# Side-chain replacements in a minibinder against a bacterial spore coat protein

The target was a bacterial spore coat protein.

Target sequence: MDKQCLALHETMQVHEMLNFKTICMATSKMMQGVVFDQELKALMAKDVEHSIMSVAALQDLLSKAPTIK

Starting binder sequence: PPLTIAEAEKSARDPAATRRVVEILRELIAQAEELAEGFRRILDKGGWRGYHIARDRYDDTMAELRLLRRLLAETEARLQ

Structure prediction before any mutation:
């Protein structure tokens, strides 16, 4: 009971979000190395930090979702 | 152990679980809105060296917001 909080179509949307966030996070980490504007660099660091937290939250939601084969 | 589709649909209708999903989605939306505003401000300055990076991140963040807002609206509808 306590393990399920998503409907089936919501589970698919969360998977789409995870794939999107993972790609964006990898891209942001790569691009940080070529950014020299300090304001943009700081914002990209915050972006990566928030993405890590978002992925963890979304993964927690999925751990309570139905399994589809 | 995996649940059947019918069991998952019953669990998704639990108001307490649904409220927890709404809370998580609202926090994710607030974070994405903060980032989008930051990137937009950099774009408004017209930073020549970081322009395309900020534009790509802004566009990606706005795409994320659209998905999160859609999911939030659908989840809130389940509480009605």
């Amino acid at each position: 009971m306590d393990k399920q909080c998503l409907a089936l179509h919501e589970t698919m949307q969360v998977h789409e979000m995870l794939n999107f966030k993972t790609i964006c996070m990898a891209t942001s980490k790569m691009m940080q190395g070529v950014v020299f504007d300090q304001e943009l660099k700081a914002l990209m660091a915050k972006d990566v930090e928030h993405s890590i937290m978002s992925v963890a939250a979304l993964q927690d939601l999925l751990s309570k979702a139905p399994t589809i084969k | 152990p995996p649940l059947t589709i019918a069991e998952a649909e019953k669990s998704a209708r639990d108001p307490a679980a649904t409220r927890r999903v709404v809370e998580i989605l609202r926090e994710l939306i607030a974070q994405a809105e903060e980032l989008a505003e930051g990137f937009r401000r950099i774009l408004d300055k017209g930073g020549w060296r970081g322009y395309h990076i900020a534009r790509d991140r802004y566009d990606d963040t706005m795409a994320e917001l659209r998905l999160l807002r859609r999911l939030l609206a659908e989840t809130e509808a389940r509480l009605q």

All structures and changes in binding described here were computed predictions, not measurements.

## Round 1: glycine in place of Arg13

Binder Arg13, in the loop after helix 1, had no stable target contact. Glycine was tried there, and predicted binding rose.

Gly13 only grazed target Cys5, Leu6 and Ala7, but binder Leu3 gained a backbone hydrogen bond to target Lys69, and binder Ala8 and Asp14 met target Leu8 and Gln4. Some helix 2 packing was lost. A small, flexible residue may have let the binder's N-terminal segment settle closer. This variant became the current lead.

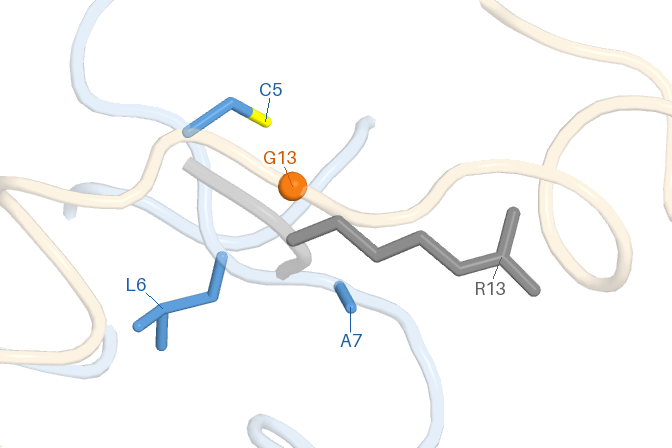
Glycine (orange) in place of Arg13 (gray, old binder overlaid on the new pose), with target Cys5, Leu6 and Ala7 (blue). Throughout, dashed lines are the polar contacts of just the one model drawn; the text follows the consensus of the predictions, so the two can differ.

## Round 2: tyrosine in place of Phe39

Binder Phe39, in helix 2, lay against target Leu40, Leu43 and Asp47. With tyrosine in place, the binder roughly matched the current lead in predicted binding.

Tyr39 kept those contacts and hydrogen-bonded to target Asp47, while the binder's N-terminus lost contacts with target Thr67 and Lys69. Either aromatic ring apparently suited this patch. Phe39 was retained.

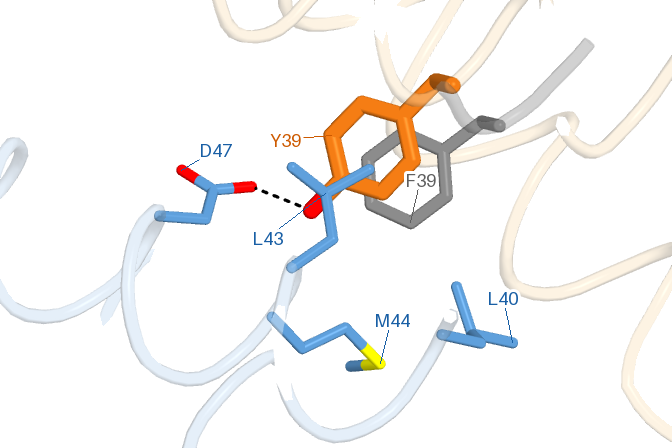
Tyrosine in place of Phe39, with target Leu40, Leu43, Met44 and Asp47.

## Round 3: valine in place of Leu3, threonine in place of Ala17 and Ile53, arginine in place of Phe39

Binder Leu3 had formed backbone hydrogen bonds with target Thr67 and Lys69, and binder Ala17 had touched target Gln4 and Cys5. Binder Phe39 and Ile53 had together covered target Met31, Val35, Leu40, Leu43, Met44 and Asp47. Per the model, the four replacements probably lowered affinity sharply.

No reliable binding arrangement emerged, and the set was dropped. Charged and polar groups plausibly disrupted a largely hydrophobic patch, although no replacement was isolated.

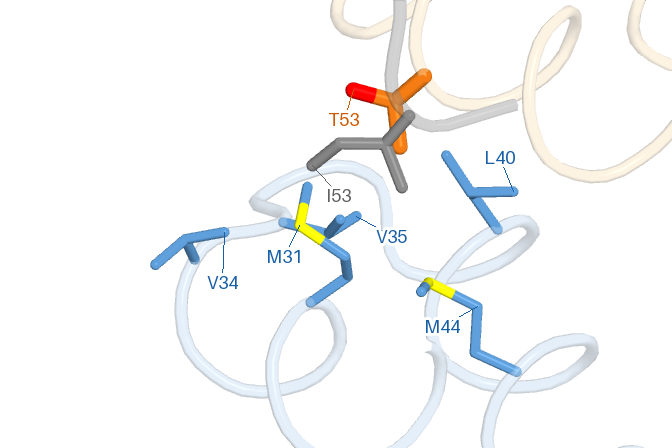
Threonine in place of Ile53, with target Met31, Val34, Val35, Leu40 and Met44.

## Round 4: valine in place of Ile24, tyrosine in place of Leu25, aspartate in place of Gly47, histidine in place of Thr75

Binder Ile24 (helix 2) had rested on target Ala57 and Leu61, and binder Thr75 (helix 3) had grazed target Gln13. Binder Leu25 and Gly47 had no lasting contacts. In the model, the combination appeared to improve binding.

Val24 kept target Leu61, His75 met target Glu10, and Tyr25 lightly touched target Gln13, Val14, Met17 and Leu58. Binder Asp47, in a loop, found no steady partner. The larger tyrosine may have filled space between target helices, but its contribution was not isolated. All four entered the current lead.

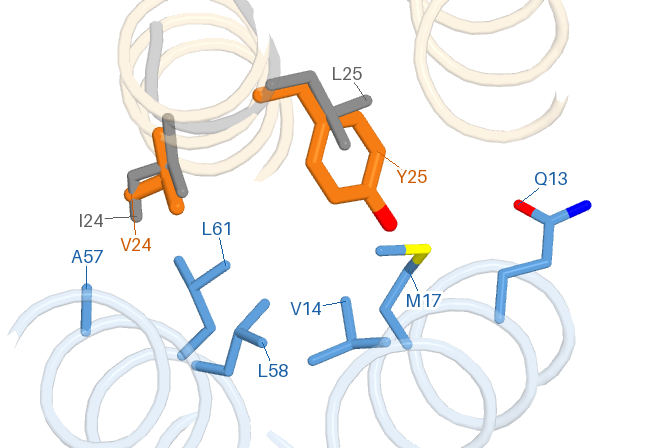
Valine in place of Ile24 and tyrosine in place of Leu25, with target Val14, Met17, Leu58 and Leu61.

## Round 5: glycine in place of Asp47, histidine in place of Asp60

Binder Asp47 had no stable contact, while binder Asp60 (helix 3) touched target Cys24. Glycine and histidine were tried, and predicted binding held steady.

His60 added target Phe20, but binder Arg57 lost its salt bridge to target Asp47. These changes may have been minor or offsetting. Neither replacement was kept.

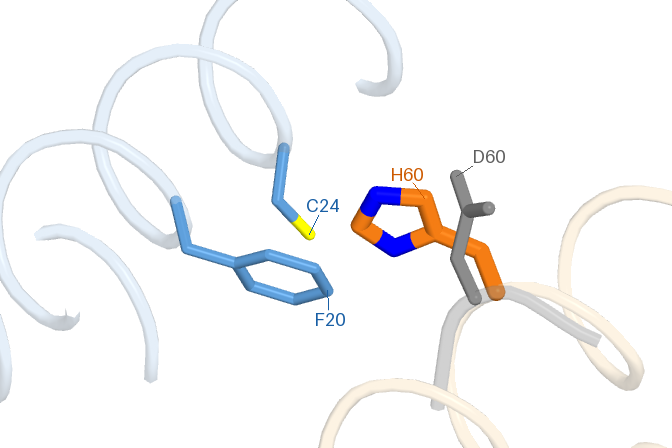
Histidine in place of binder Asp60, with target Phe20 and Cys24.

## Round 6: tryptophan in place of Gly13, isoleucine in place of Val24

Binder Gly13 had skimmed target Cys5, Leu6 and Ala7, and binder Val24 had contacted target Leu61. With both replacements in place, the binder was predicted to underperform the current lead.

Ile24 regained target Ala57, and Trp13 brushed target Cys5, Glu10 and Ile68. The binder's N-terminus lost contacts with target Thr67 and Lys69. The bulky indole may have displaced that segment, though isoleucine could have contributed. Both were discarded.

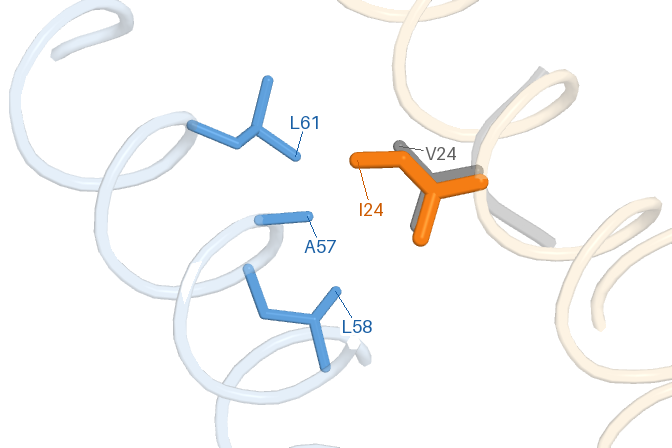
Isoleucine in place of Val24, with target Ala57, Leu58 and Leu61.

## Round 7: proline in place of Ala54, valine in place of Leu67

In binder helix 3, Ala54 had grazed target Leu40, and Leu67 had lain against target Glu16 and Met17. Per the model, the pair probably did not alter affinity.

Pro54 sat more firmly on target Leu40, whereas the shorter Val67 scarcely reached target Met17, possibly an even exchange. The current lead stood.

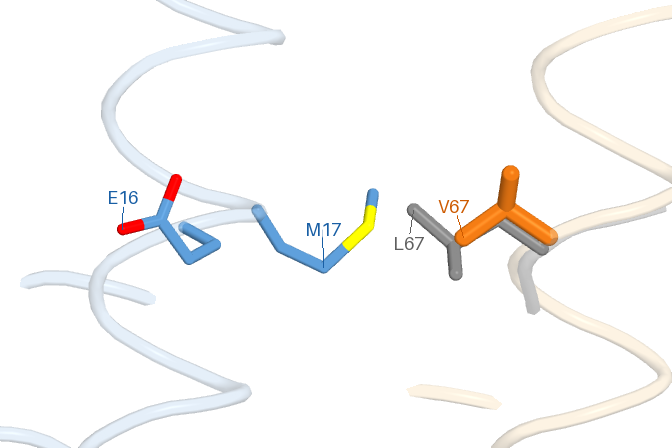
Valine in place of Leu67, with target Glu16 and Met17.

## Round 8: methionine in place of Ile42

Binder Ile42 (helix 2) contacted target Glu39, Leu40 and Leu43. In the model, methionine appeared to leave binding no better or worse.

Met42 kept the first two contacts, and binder Ile53 picked up target Leu40. A similarly sized hydrophobic side chain seemed sufficient. Ile42 was retained.

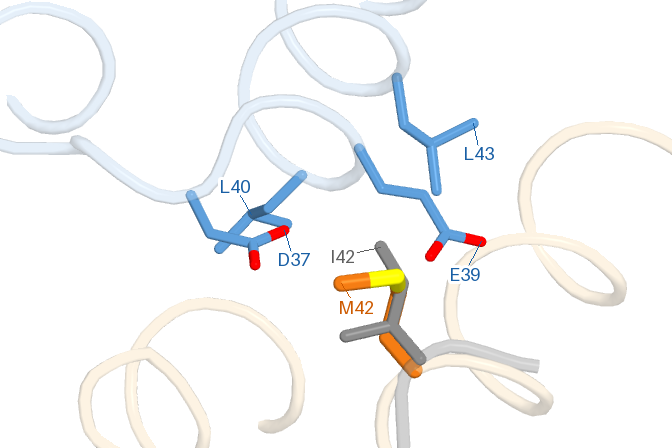
Methionine in place of Ile42, with target Glu39, Leu40 and Leu43.

## Round 9: serine in place of Thr4, leucine in place of Arg20, phenylalanine in place of Tyr25, asparagine in place of Arg41

Binder Thr4 had brushed target Ile68 and Lys69. In binder helix 2, Arg20 had touched target Leu61 and Lys64, Tyr25 had made light contacts around target Val14, and Arg41 had formed a salt bridge with target Glu39. All four replacements were tried, and modelled binding stayed level.

Phe25 settled against target Val14 and Met17, but Leu20 kept only target Lys64, and Asn41 lost the salt bridge. Closer packing may have balanced these losses. None was carried forward.

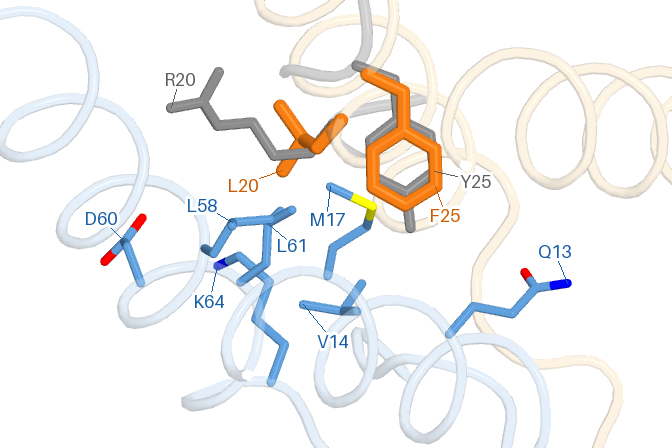
Phenylalanine in place of Tyr25 and leucine in place of Arg20, with target Val14, Met17, Leu61 and Lys64.

## Round 10: glutamate in place of Ala12, proline in place of Leu28

Binder loop residue Ala12 had grazed target Ala7, and binder Leu28 had rested on target Ser54 and Leu58. With glutamate and proline in place, predicted binding fell below that of the current lead.

Glu12 kept its light contact, but Pro28 lost target Leu58 and hardly reached Ser54. Proline, short and lacking a backbone amide hydrogen, may have both thinned the packing and strained helix 2, although it was not tested alone. Both were dropped.

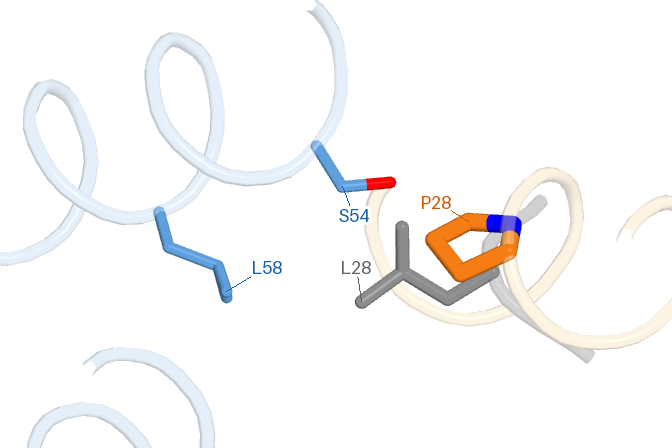
Proline in place of Leu28, with target Ser54 and Leu58.

## Round 11: tyrosine in place of Glu64

Binder Glu64 (helix 3) lay against target Phe20 and Lys21, forming a salt bridge with the latter. Per the model, tyrosine probably left affinity unchanged.

Tyr64 touched both residues without the salt bridge, suggesting that ring packing could substitute for the charge pair. Glu64 stayed.

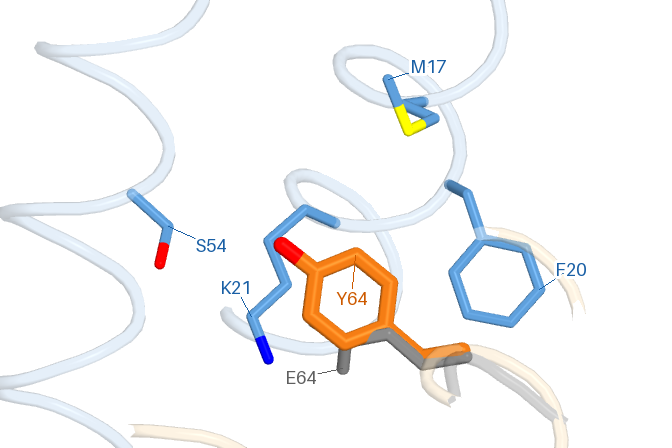
Tyrosine in place of Glu64, with target Met17, Phe20 and Lys21.

## Round 12: tryptophan in place of Val21, isoleucine in place of Val24, arginine in place of Phe39, histidine in place of Asp47

Binder Val21 and Val24 had shared target Leu61, binder Phe39 had covered target Leu40, Leu43 and Asp47, and the binder's own Asp47 had no stable partner. In the model, the set appeared to leave the binder far worse at binding.

The complex could not be placed with confidence, and the set was rejected. Arg39 had also featured in round 3, which suggested, without proving, that charge was poorly tolerated against the target leucines. Crowding by Trp21 was also possible.

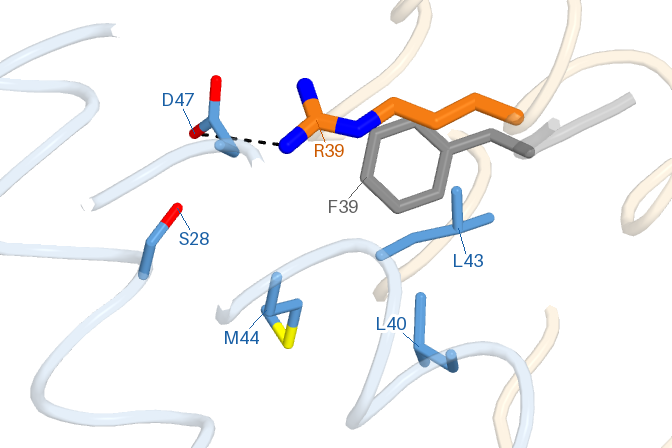
Arginine in place of Phe39, with target Leu40, Leu43, Met44 and Asp47.

## Round 13: phenylalanine in place of His75

Binder His75, late in helix 3, touched target Glu10. Phenylalanine was tried, and computed binding held steady.

Phe75 contacted target Glu10 and Gln13, while binder Leu71 lost target Met17. Histidine's polar ring apparently offered no special advantage. The current lead was unchanged.

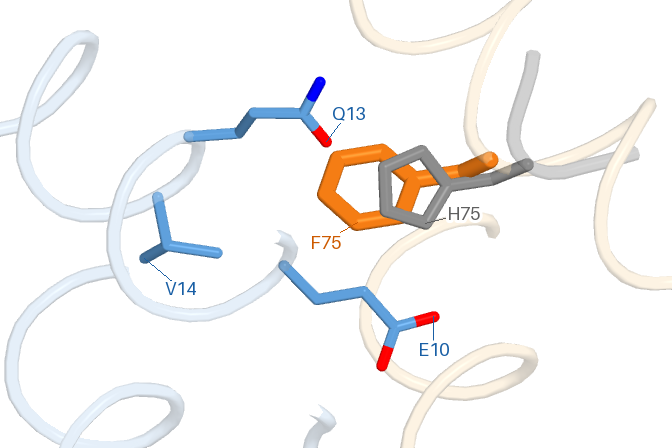
Phenylalanine in place of His75, with target Glu10, Gln13 and Val14.

## Round 14: tryptophan in place of Glu9

Binder Glu9 (helix 1) only brushed target Leu8. With tryptophan in place, the binder was predicted to match the current lead.

Trp9 lay more fully against that leucine, but the contact may have been too peripheral to matter. It was not kept.

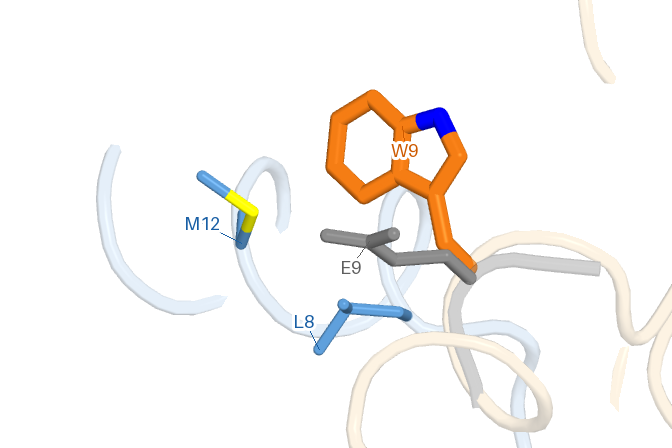
Tryptophan in place of Glu9, with target Leu8 and Met12.

## Round 15: phenylalanine in place of Val21

Binder Val21 (helix 2) rested on target Leu61. Per the model, phenylalanine probably lowered affinity.

Phe21 added target Leu6, but binder Pro2 and Leu3 lost their contacts with target Thr67, and binder Asp14 no longer lay against target Gln4. Binder Glu74 also came near the like-charged target Glu10. The ring was probably too large, shifting the surrounding interface. Val21 was retained.

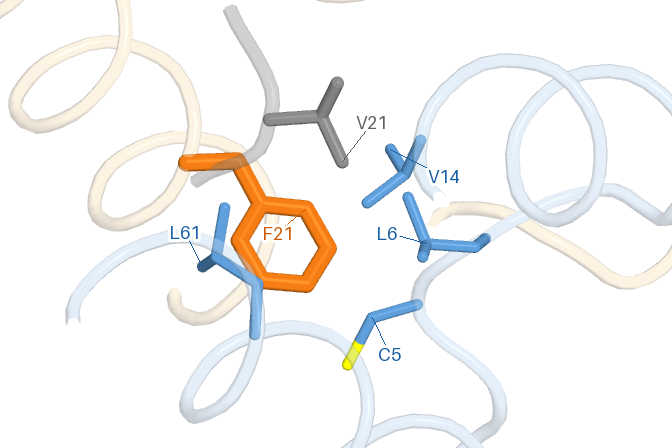
Phenylalanine in place of Val21, with target Cys5, Leu6, Val14 and Leu61.

## Round 16: serine in place of Asp60

Binder Asp60 contacted target Cys24. In the model, serine appeared to make binding neither better nor worse.

Ser60 only skimmed target Phe20 and Cys24, and binder Arg57 again lost its salt bridge. Together with round 5, this suggested a permissive position. The aspartate stayed.

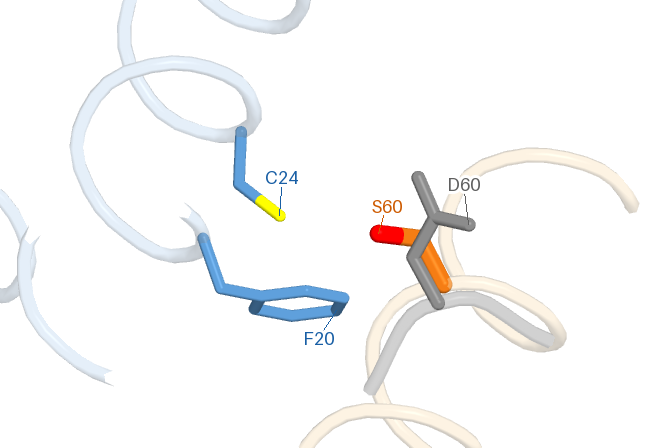
Serine in place of binder Asp60, with target Phe20 and Cys24.

## Round 17: threonine in place of His75, glutamine in place of Arg78

Near the end of binder helix 3, His75 had touched target Glu10, and Arg78 had touched target His9. Threonine and glutamine were tried, and predicted binding rose.

Thr75 grazed target Gln13, Gln78 kept target His9, and binder Ala54 and Glu64 gained target Leu40 and Met17, respectively. These small shifts did not clearly explain the gain, and neither replacement was isolated. Both were kept.

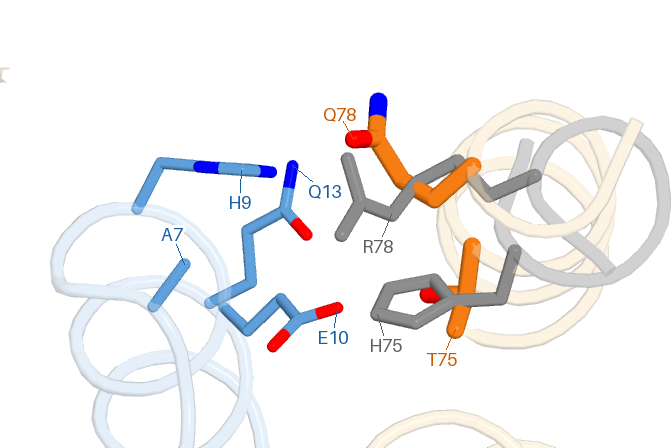
Glutamine in place of Arg78 and threonine in place of His75, with target Ala7, His9, Glu10 and Gln13.

## Final design and target preferences

The round 17 variant was the best overall, with a confidently modelled interface and far better predicted binding than the start. It differed from the start by Gly13, Val24, Tyr25, Asp47 and Gln78.

Final binder sequence: PPLTIAEAEKSAGDPAATRRVVEVYRELIAQAEELAEGFRRILDKGDWRGYHIARDRYDDTMAELRLLRRLLAETEAQLQ

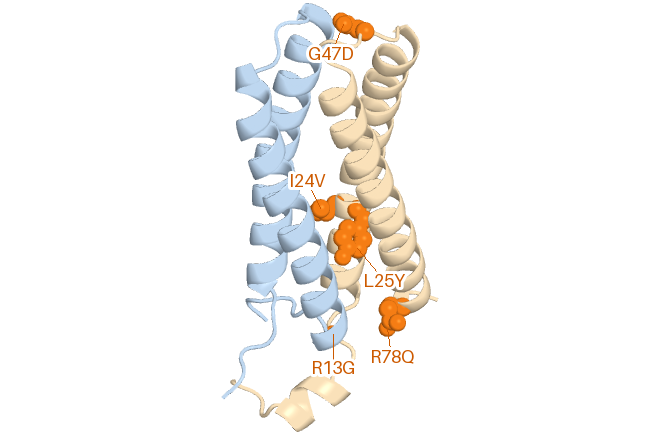
The final complex, with the target in pale blue, the binder in pale orange and side chains that differ from the start as orange spheres.

The predictions favored a hydrophobic face along binder helices 2 and 3. An aromatic ring at position 39, isoleucine or methionine at 42, Leu35 and Ile53 covered the patch around target Leu40, Leu43 and Met44. Binder Leu28 and compact valines at 21 and 24 met target Leu58 and Leu61, and either tyrosine or phenylalanine fitted at 25. Glycine was favored at binder position 13, alongside backbone pairing between binder Leu3 and the target's C-terminal tail.

Salt bridges to target Lys21, Glu39 and Asp47 seemed individually dispensable, and binder positions 9, 60 and 64 tolerated quite different side chains. Neutral, polar threonine and glutamine were favored together at 75 and 78. The predictions disfavored a large ring at binder position 21 and, on evidence from combined replacements only, bulk at 13, proline at 28, arginine at 39 and a small polar residue at 53.